# Side-chain requirements for a nanobody against a bacterial helix-turn-helix protein

The target was a DNA binding HTH domain-containing protein from a Planctomycetota bacterium, or possibly one domain of it: MAAIIKNADIPVTKEEFNRAYTRVKIAYRKHKGNKIQMAKDLGISYHSVLQALRVYEKLGKKISLNKIPKSKS

The starting binder was a nanobody (VHH): QVQLQESGGGLVEAGGSLRLSCLGSGLIVFIESMGWFRQAPGKEREFVASIRLSSGSTNYADSVKGRFTISRDNAKNTVYLQMSSLKPEDTAVYYCAGTLLTGRRVWGQGTQVTVSS

A model of the two together, with the target as the first chain:
């Protein structure tokens, strides 16, 4: 039965990746790096916050306490 | 990558209760809301309930209001559907869905709920 061959991992588009990055960065700066508060703000587990930060750092997009990027130019 | 895994389906008598669970794994940070859809054989998949992960805001189909309750446990990346006062018409495969920030949905494999009279 092929029902469990289903795509266990759903790839995200570049747009989805970028939107999530912006949300994580805003939450990180809003809560001054407090990951427990980030998790509450984002509605995900603490472990998921750590995973997200690690993924972005691995890709050269480390999130820091610089000023929050302005939306729309 | 995001995965959704449903559990808790089964056979229940009319008037009974059942609780479905949906576990999110992988990079859950991409998901804005989670919810439930259902599909009876030969019918279109229909919306049941949803919850926004950040705010906890819920939404329900009219056919289930007052009988079903969606809730979340953010620490476990899990969303629940508590079903009460079940009717034979609720018989369907129930799918967990995650709605990404772009509006695109990702789906679990489904869990069968069968309500007998």
């Amino acid at each position: 039965m092929a029902a469990i061959i289903k795509n266990a991992d759903i790839p995200v588009t570049k747009e989805e990746f970028n939107r999530a990055y912006t949300r994580v960065k805003i939450a990180y700066r809003k809560h001054k790096g407090n990951k427990i508060q980030m998790a509450k703000d984002l509605g995900i587990s603490y472990h998921s916050v750590l995973q997200a930060l690690r993924v972005y750092e691995k890709l050269g997009k480390k999130i820091s306490l610089n000023k929050i990027p302005k939306s729309k130019s | 990558q995001v995965q959704l895994q449903e559990s808790g389906g089964g056979l229940v008598e009319a008037g009974g209760s059942l609780r479905l669970s949906c576990l999110g794994s992988g990079l859950i940070v991409f998901i804005e809301s989670m919810g439930w859809f259902r599909q009876a054989p030969g019918k279109e998949r229909e919306f049941v309930a949803s919850i926004r992960l950040s705010s906890g805001s819920t939404n329900y189909a009219d056919s289930v209001k007052g009988r079903f309750t969606i809730s979340r446990d953010n620490a476990k990346n899990t969303v629940y559907l508590q079903m009460s006062s079940l009717k034979p018409e609720d018989t369907a495969v129930y799918y967990c869905a995650g709605t990404l920030l772009t509006g695109r949905r990702v789906w679990g494999q489904g869990t069968q709920v069968t309500v007998s009279s």

The site combined helix surfaces with their adjoining loops. On one side, target loop residues I10, P11 and V12 led into a helix bearing E15, E16, R19 and R23, which faced the binder's CDR3. On the other, target G43, I44 and S45 met CDR1, CDR2 and the framework. CDR1 also reached the target's helical residues F17, A20, Q51, A52 and V55. Numbering is sequential along each chain and follows no antibody scheme.

All structures and binding effects described here were computed, and none was measured. Each candidate carried a single change and was compared with the current lead, initially the starting design.

## 1. I28→V

Shortening CDR1 with I28→V was predicted to be harmless. Valine lay against target I44 just as isoleucine had, which suggested that the extra carbon contributed little. With nothing gained, the change was not kept.

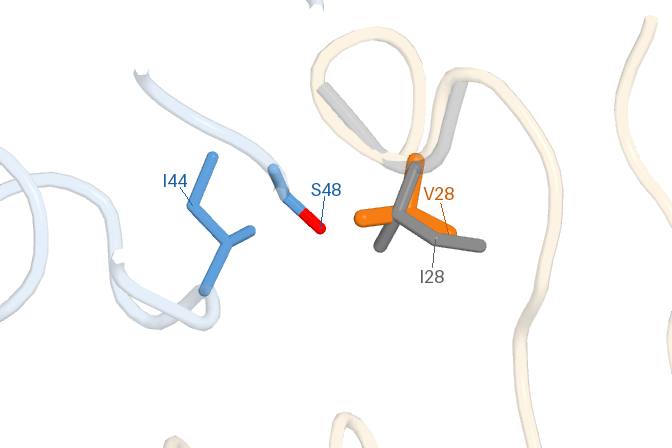
I28→V beside target I44 and S48, with the old side chain in gray, the new one in orange and target residues in blue. Throughout, dashed lines are the polar contacts of just the one model drawn; the discussion ignores those that don't recur across predictions.

## 2. L100→K

Computed binding stayed about level after L100→K in CDR3. Lysine preserved leucine's contact with target E16 and added a salt bridge to it, along with a hydrogen bond to the backbone of target P11. The cost of desolvating and ordering a flexible, charged side chain may have offset these bonds. The current lead was unchanged.

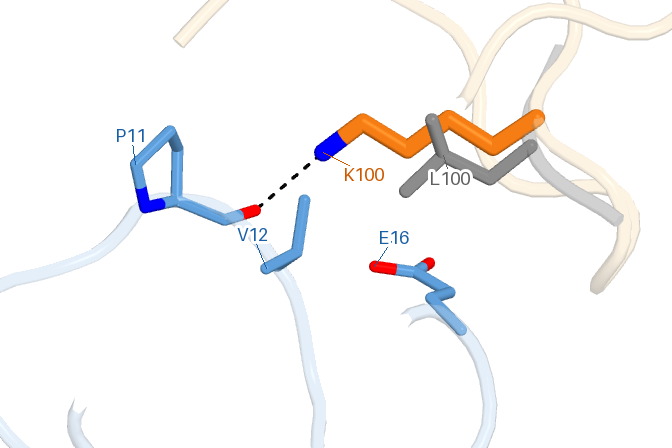
L100→K with target P11, V12 and E16.

## 3. L53→Y

The CDR2 change L53→Y was predicted to weaken binding and was dropped. Leucine had rested on target G43, where the lack of a side chain exposes the loop backbone. The tyrosine candidate could not be placed reliably, so a poor fit of the ring remained only a conjecture.

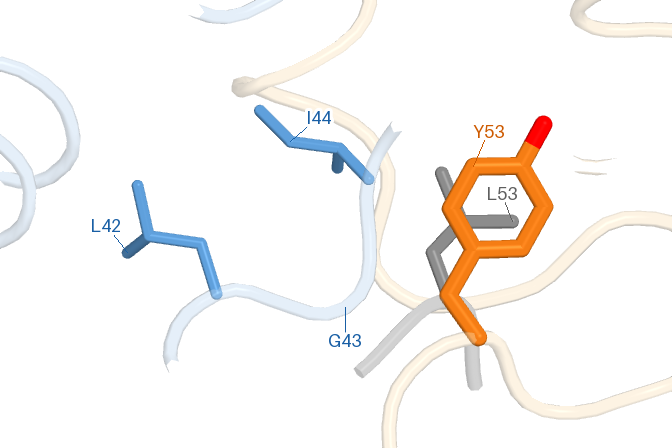
L53→Y near target L42, G43 and I44.

## 4. T102→V

For T102→V in CDR3, the predicted effect was negative, and threonine stayed. It had touched target E15 and E16 and formed a hydrogen bond to E16. Valine is similar in shape but has no hydroxyl, a plausible handicap beside acidic residues, although its own contacts were too uncertain to interpret.

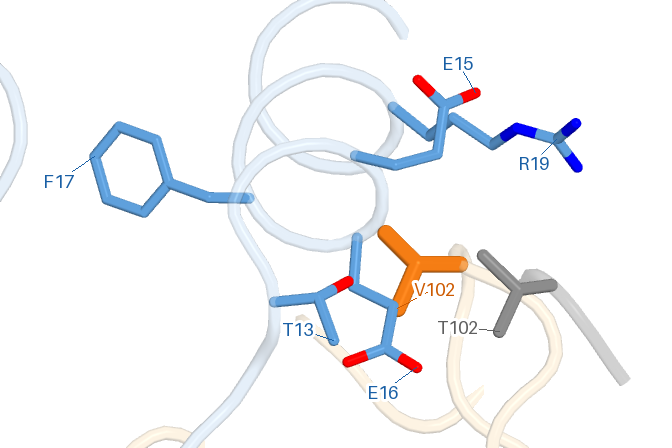
T102→V laid onto the earlier design's pose, with target T13, E15, E16, F17 and R19.

## 5. V106→Y

V106→Y, at the end of CDR3, was expected to leave affinity much as it was. Valine had contacted target I10, whereas tyrosine met the neighbouring P11. One nonpolar loop contact seemed to have been traded for another of similar worth, and the change was not adopted.

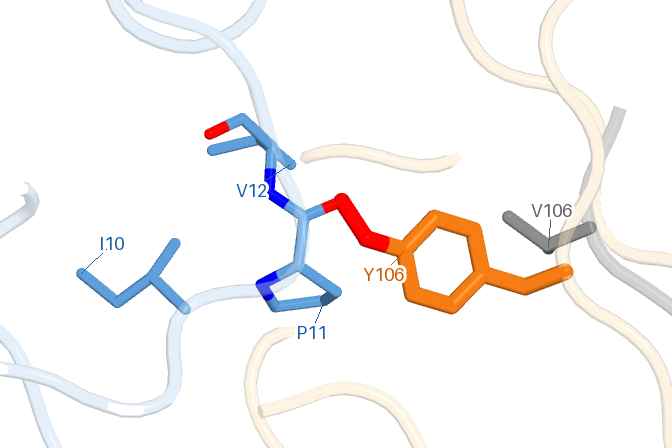
V106→Y alongside target I10, P11 and V12.

## 6. L100→Y

Computed binding went up with L100→Y, and this candidate became the current lead. Where leucine had reached only target E16, tyrosine covered both V12 and E16. Binder L27 also gained a contact with target I10. A broad, flat ring probably suited the junction of loop and helix better than an aliphatic chain.

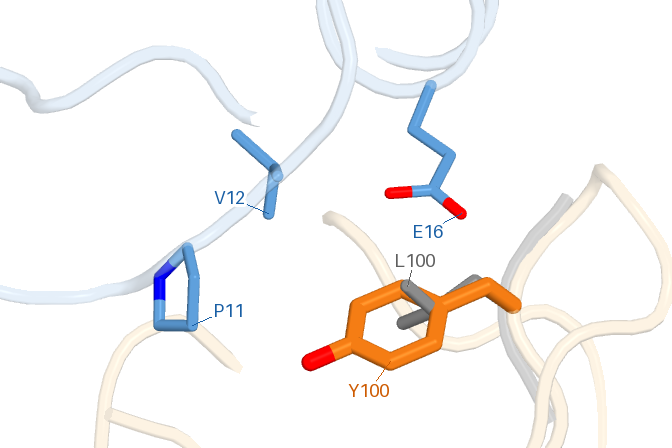
L100→Y with target P11, V12 and E16.

## 7. V29→F

In CDR1, V29→F was predicted to strengthen binding and was carried forward with Y100. Valine had sat against target I44 and A52. Phenylalanine gave up I44 but extended along the helix over Q51, A52, V55 and Y56, while binder F30 picked up target E16. The gain likely came from covering more of this largely hydrophobic helix face.

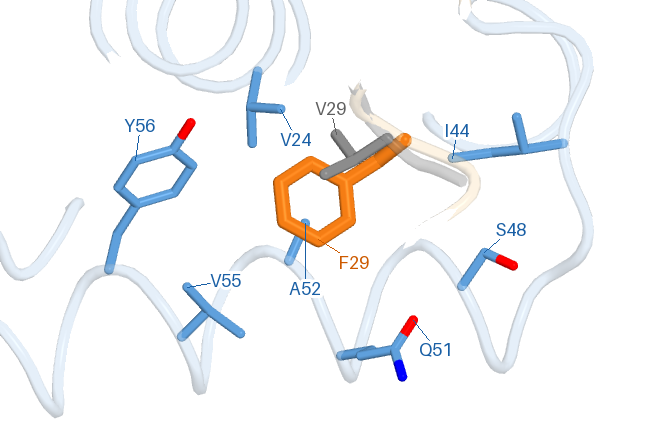
V29→F among target I44, Q51, A52, V55 and Y56.

## 8. F30→W

F30→W, at the next CDR1 position, was predicted to be very harmful and was discarded. Phenylalanine had nestled among target I10, V12, E16, F17 and A20. Tryptophan kept most of these partners, losing E16 and reaching Y56. That exchange hardly explained so large a penalty, though the bigger ring may have strained a recess already well filled.

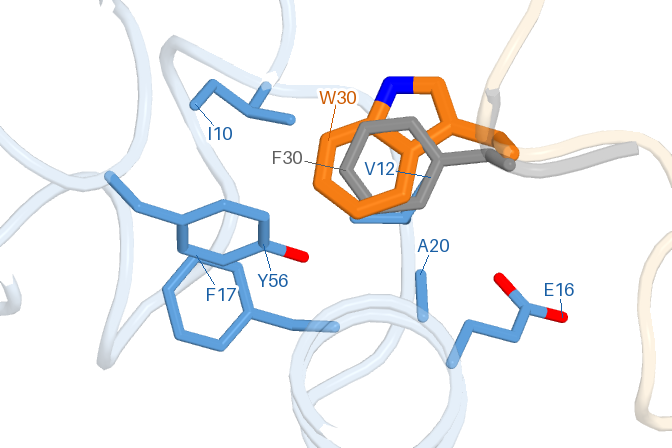
F30→W amid target I10, V12, E16, F17, A20 and Y56.

## 9. Y100→S

Y100→S was expected to reduce affinity sharply, so tyrosine remained. Serine still touched target E16 and even formed a hydrogen bond to it, but no longer reached V12, and binder F30 lost target I10. As with lysine, a polar bond to E16 apparently could not match the surface of a ring.

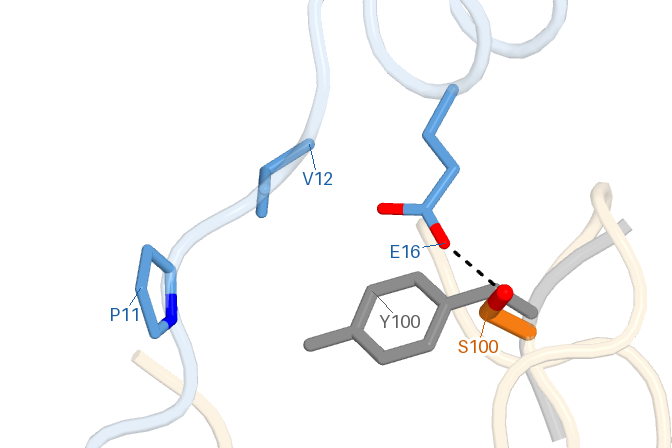
Y100→S with target P11, V12 and E16.

## 10. L101→A

The CDR3 change L101→A was predicted to be helpful and joined F29 and Y100 in the current lead. Leucine had lain against target R19 and R23, with a hydrogen bond from its backbone to R19. Alanine kept only the packing with R19. However, binder E32 now lay against R23 and formed salt bridges with both arginines, suggesting that the smaller side chain made room for a better partner.

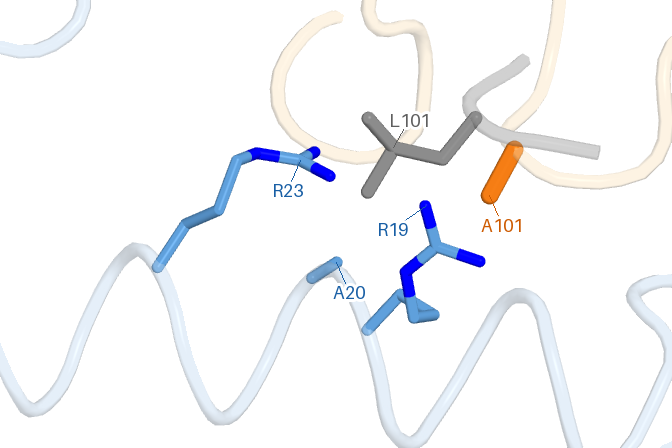
L101→A facing target R19, A20 and R23.

## 11. L53→W

With L53→W, computed binding went down steeply, and leucine was retained. Tryptophan contacted target G43 as leucine had, so the contacts did not account for the loss. Taken with the tyrosine result, it suggested that large aromatic groups fitted poorly against this loop.

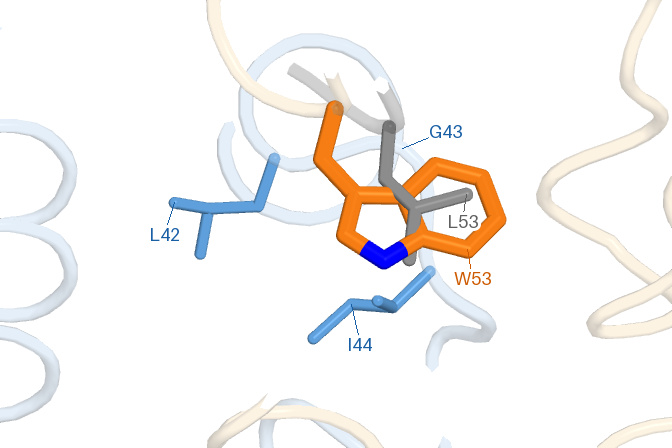
L53→W near target L42, G43 and I44.

## 12. R104→W

The predicted effect of R104→W in CDR3 was strongly negative, and the change was rejected. Arginine had linked the target's loop and helix through a hydrogen bond to the P11 backbone and a salt bridge with E16. No dependable arrangement emerged for tryptophan, which presumably lacked the charge and reach for that role.

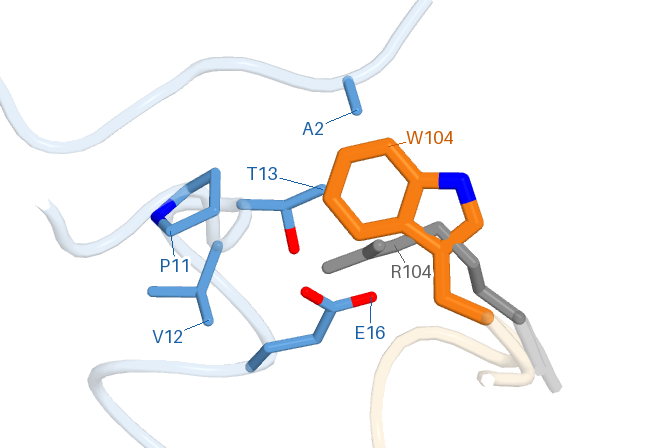
R104→W laid onto the earlier design's pose, with target P11, V12, T13 and E16.

## 13. Y100→F

Removing a hydroxyl through Y100→F was predicted to be harmless, but did not displace the current lead. In that lead, tyrosine contacted only target E16, while phenylalanine touched both V12 and E16. Their similar standing implied that the ring mattered more than either the hydroxyl or the particular contact with V12.

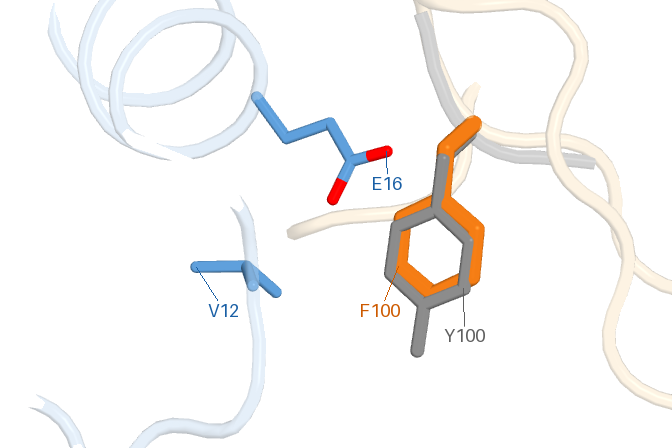
Y100→F beside target V12 and E16.

## 14. F29→L

F29→L was predicted to weaken binding greatly and was set aside. Both residues formed a backbone hydrogen bond to target R23 and touched A52 and Y56, but leucine exchanged Q51 and V55 for A20, V24 and I44. Binder E32 lost its packing and salt bridge with target R23 and settled against R19, which also came near the like-charged binder R52. Reduced coverage of the V55 helix and poorer charge pairing may both have contributed.

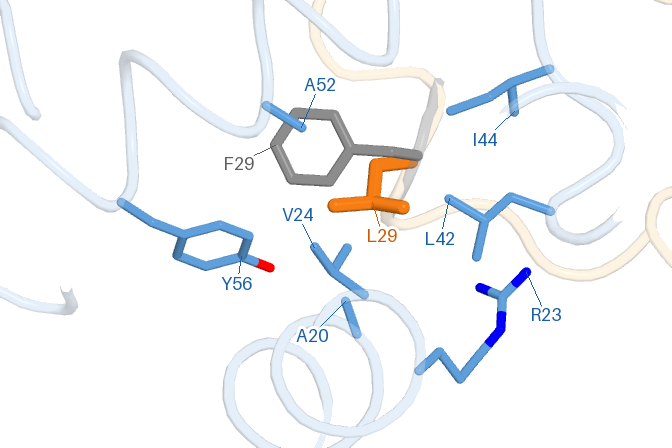
F29→L among target A20, R23, V24, I44, A52 and Y56.

## 15. I31→Q

A large fall in computed binding followed I31→Q in CDR1, and isoleucine was kept. It had only grazed target R23, and the glutamine candidate's placement was uncertain, so direct contacts offered no explanation. One possibility was that isoleucine supported the loop conformation that presented binder F29, F30 and E32.

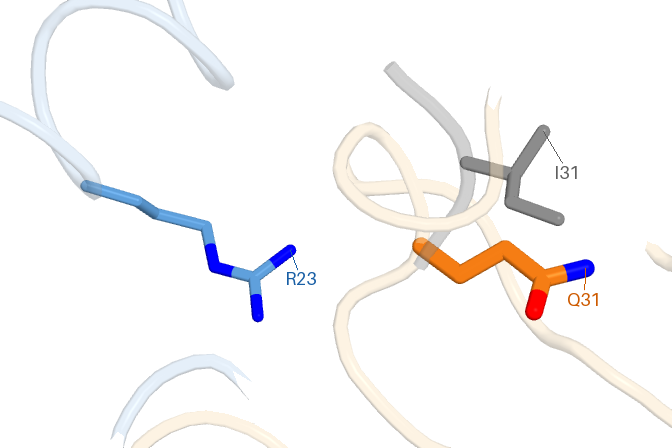
I31→Q next to target R23.

## 16. E32→L

E32→L in CDR1 was expected to reduce affinity severely and was not carried forward. Glutamate had formed salt bridges with target R19 and R23, whereas leucine merely brushed V12 in a shifted complex. Binder L27 and F29 both lost target Q51, and binder R104 lost its hydrogen bond to the P11 backbone. The charge pairing thus appeared to help orient the whole nanobody.

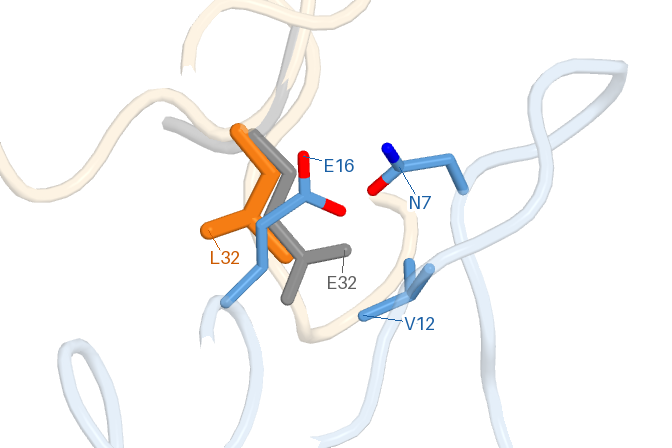
E32→L with the old binder laid onto the new pose, showing target N7, V12 and E16.

## 17. F29→T

F29→T was predicted to be very harmful, leaving the current lead in place. Threonine preserved the backbone hydrogen bond to target R23 and the contact with A52, but lost Q51, V55 and Y56. Binder R52 again approached target R19. A short, polar side chain seemed unable to replace the ring's coverage of the helix.

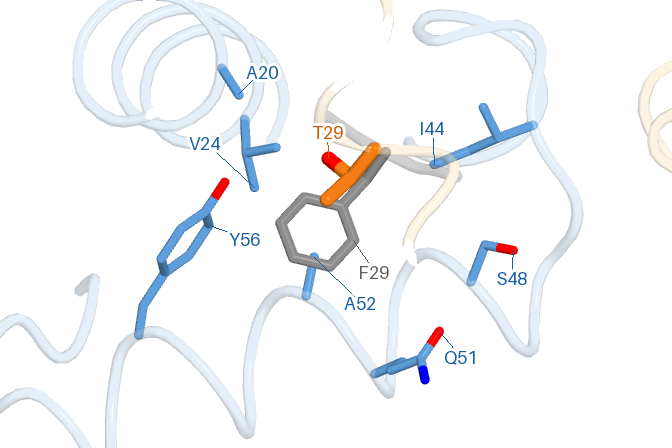
F29→T among target A20, V24, I44, Q51, A52 and Y56.

## The final design and the target's preferences

The best design was candidate 10, which combined V29→F, L100→Y and L101→A: QVQLQESGGGLVEAGGSLRLSCLGSGLIFFIESMGWFRQAPGKEREFVASIRLSSGSTNYADSVKGRFTISRDNAKNTVYLQMSSLKPEDTAVYYCAGTYATGRRVWGQGTQVTVSS

It was predicted to bind far better than the starting nanobody, and its interface was modelled with confidence.

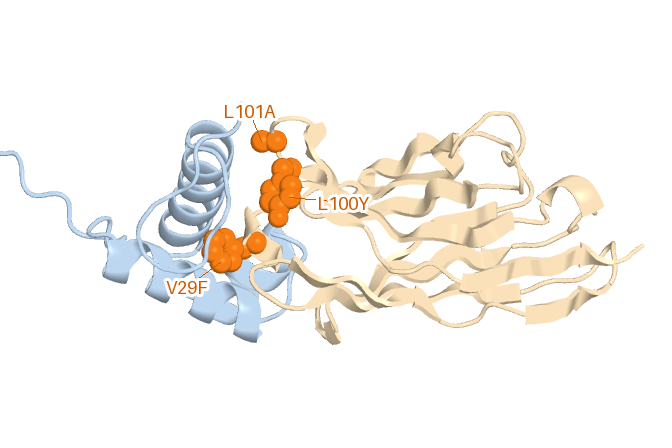
The whole final complex, with the target in pale blue, the binder in pale orange and side chains that differ from the start as orange spheres.

The predictions favored aromatic side chains at particular binder positions. Phenylalanine at 29, lying over target Q51, A52, V55 and Y56, outperformed valine, leucine and threonine. At 30, beside target I10, V12, F17 and A20, phenylalanine was strongly preferred to tryptophan. At 100, either tyrosine or phenylalanine served against target E16.

They also favored matching the charges along the target's E15 to R23 helix. This meant glutamate at binder position 32 for R19 and R23, a small residue at 101 that apparently left it room, and threonine at 102 and arginine at 104 for E16. Framework N74 and N77 formed hydrogen bonds around target S45 in both the starting and final models, but were never varied.

Positions 28 and 106 each tolerated the one substitution tried. The changes to avoid, according to the predictions, were large rings at 53, tryptophan at 30, serine at 100, glutamine in place of I31, and nonpolar replacements for E32, T102 or R104.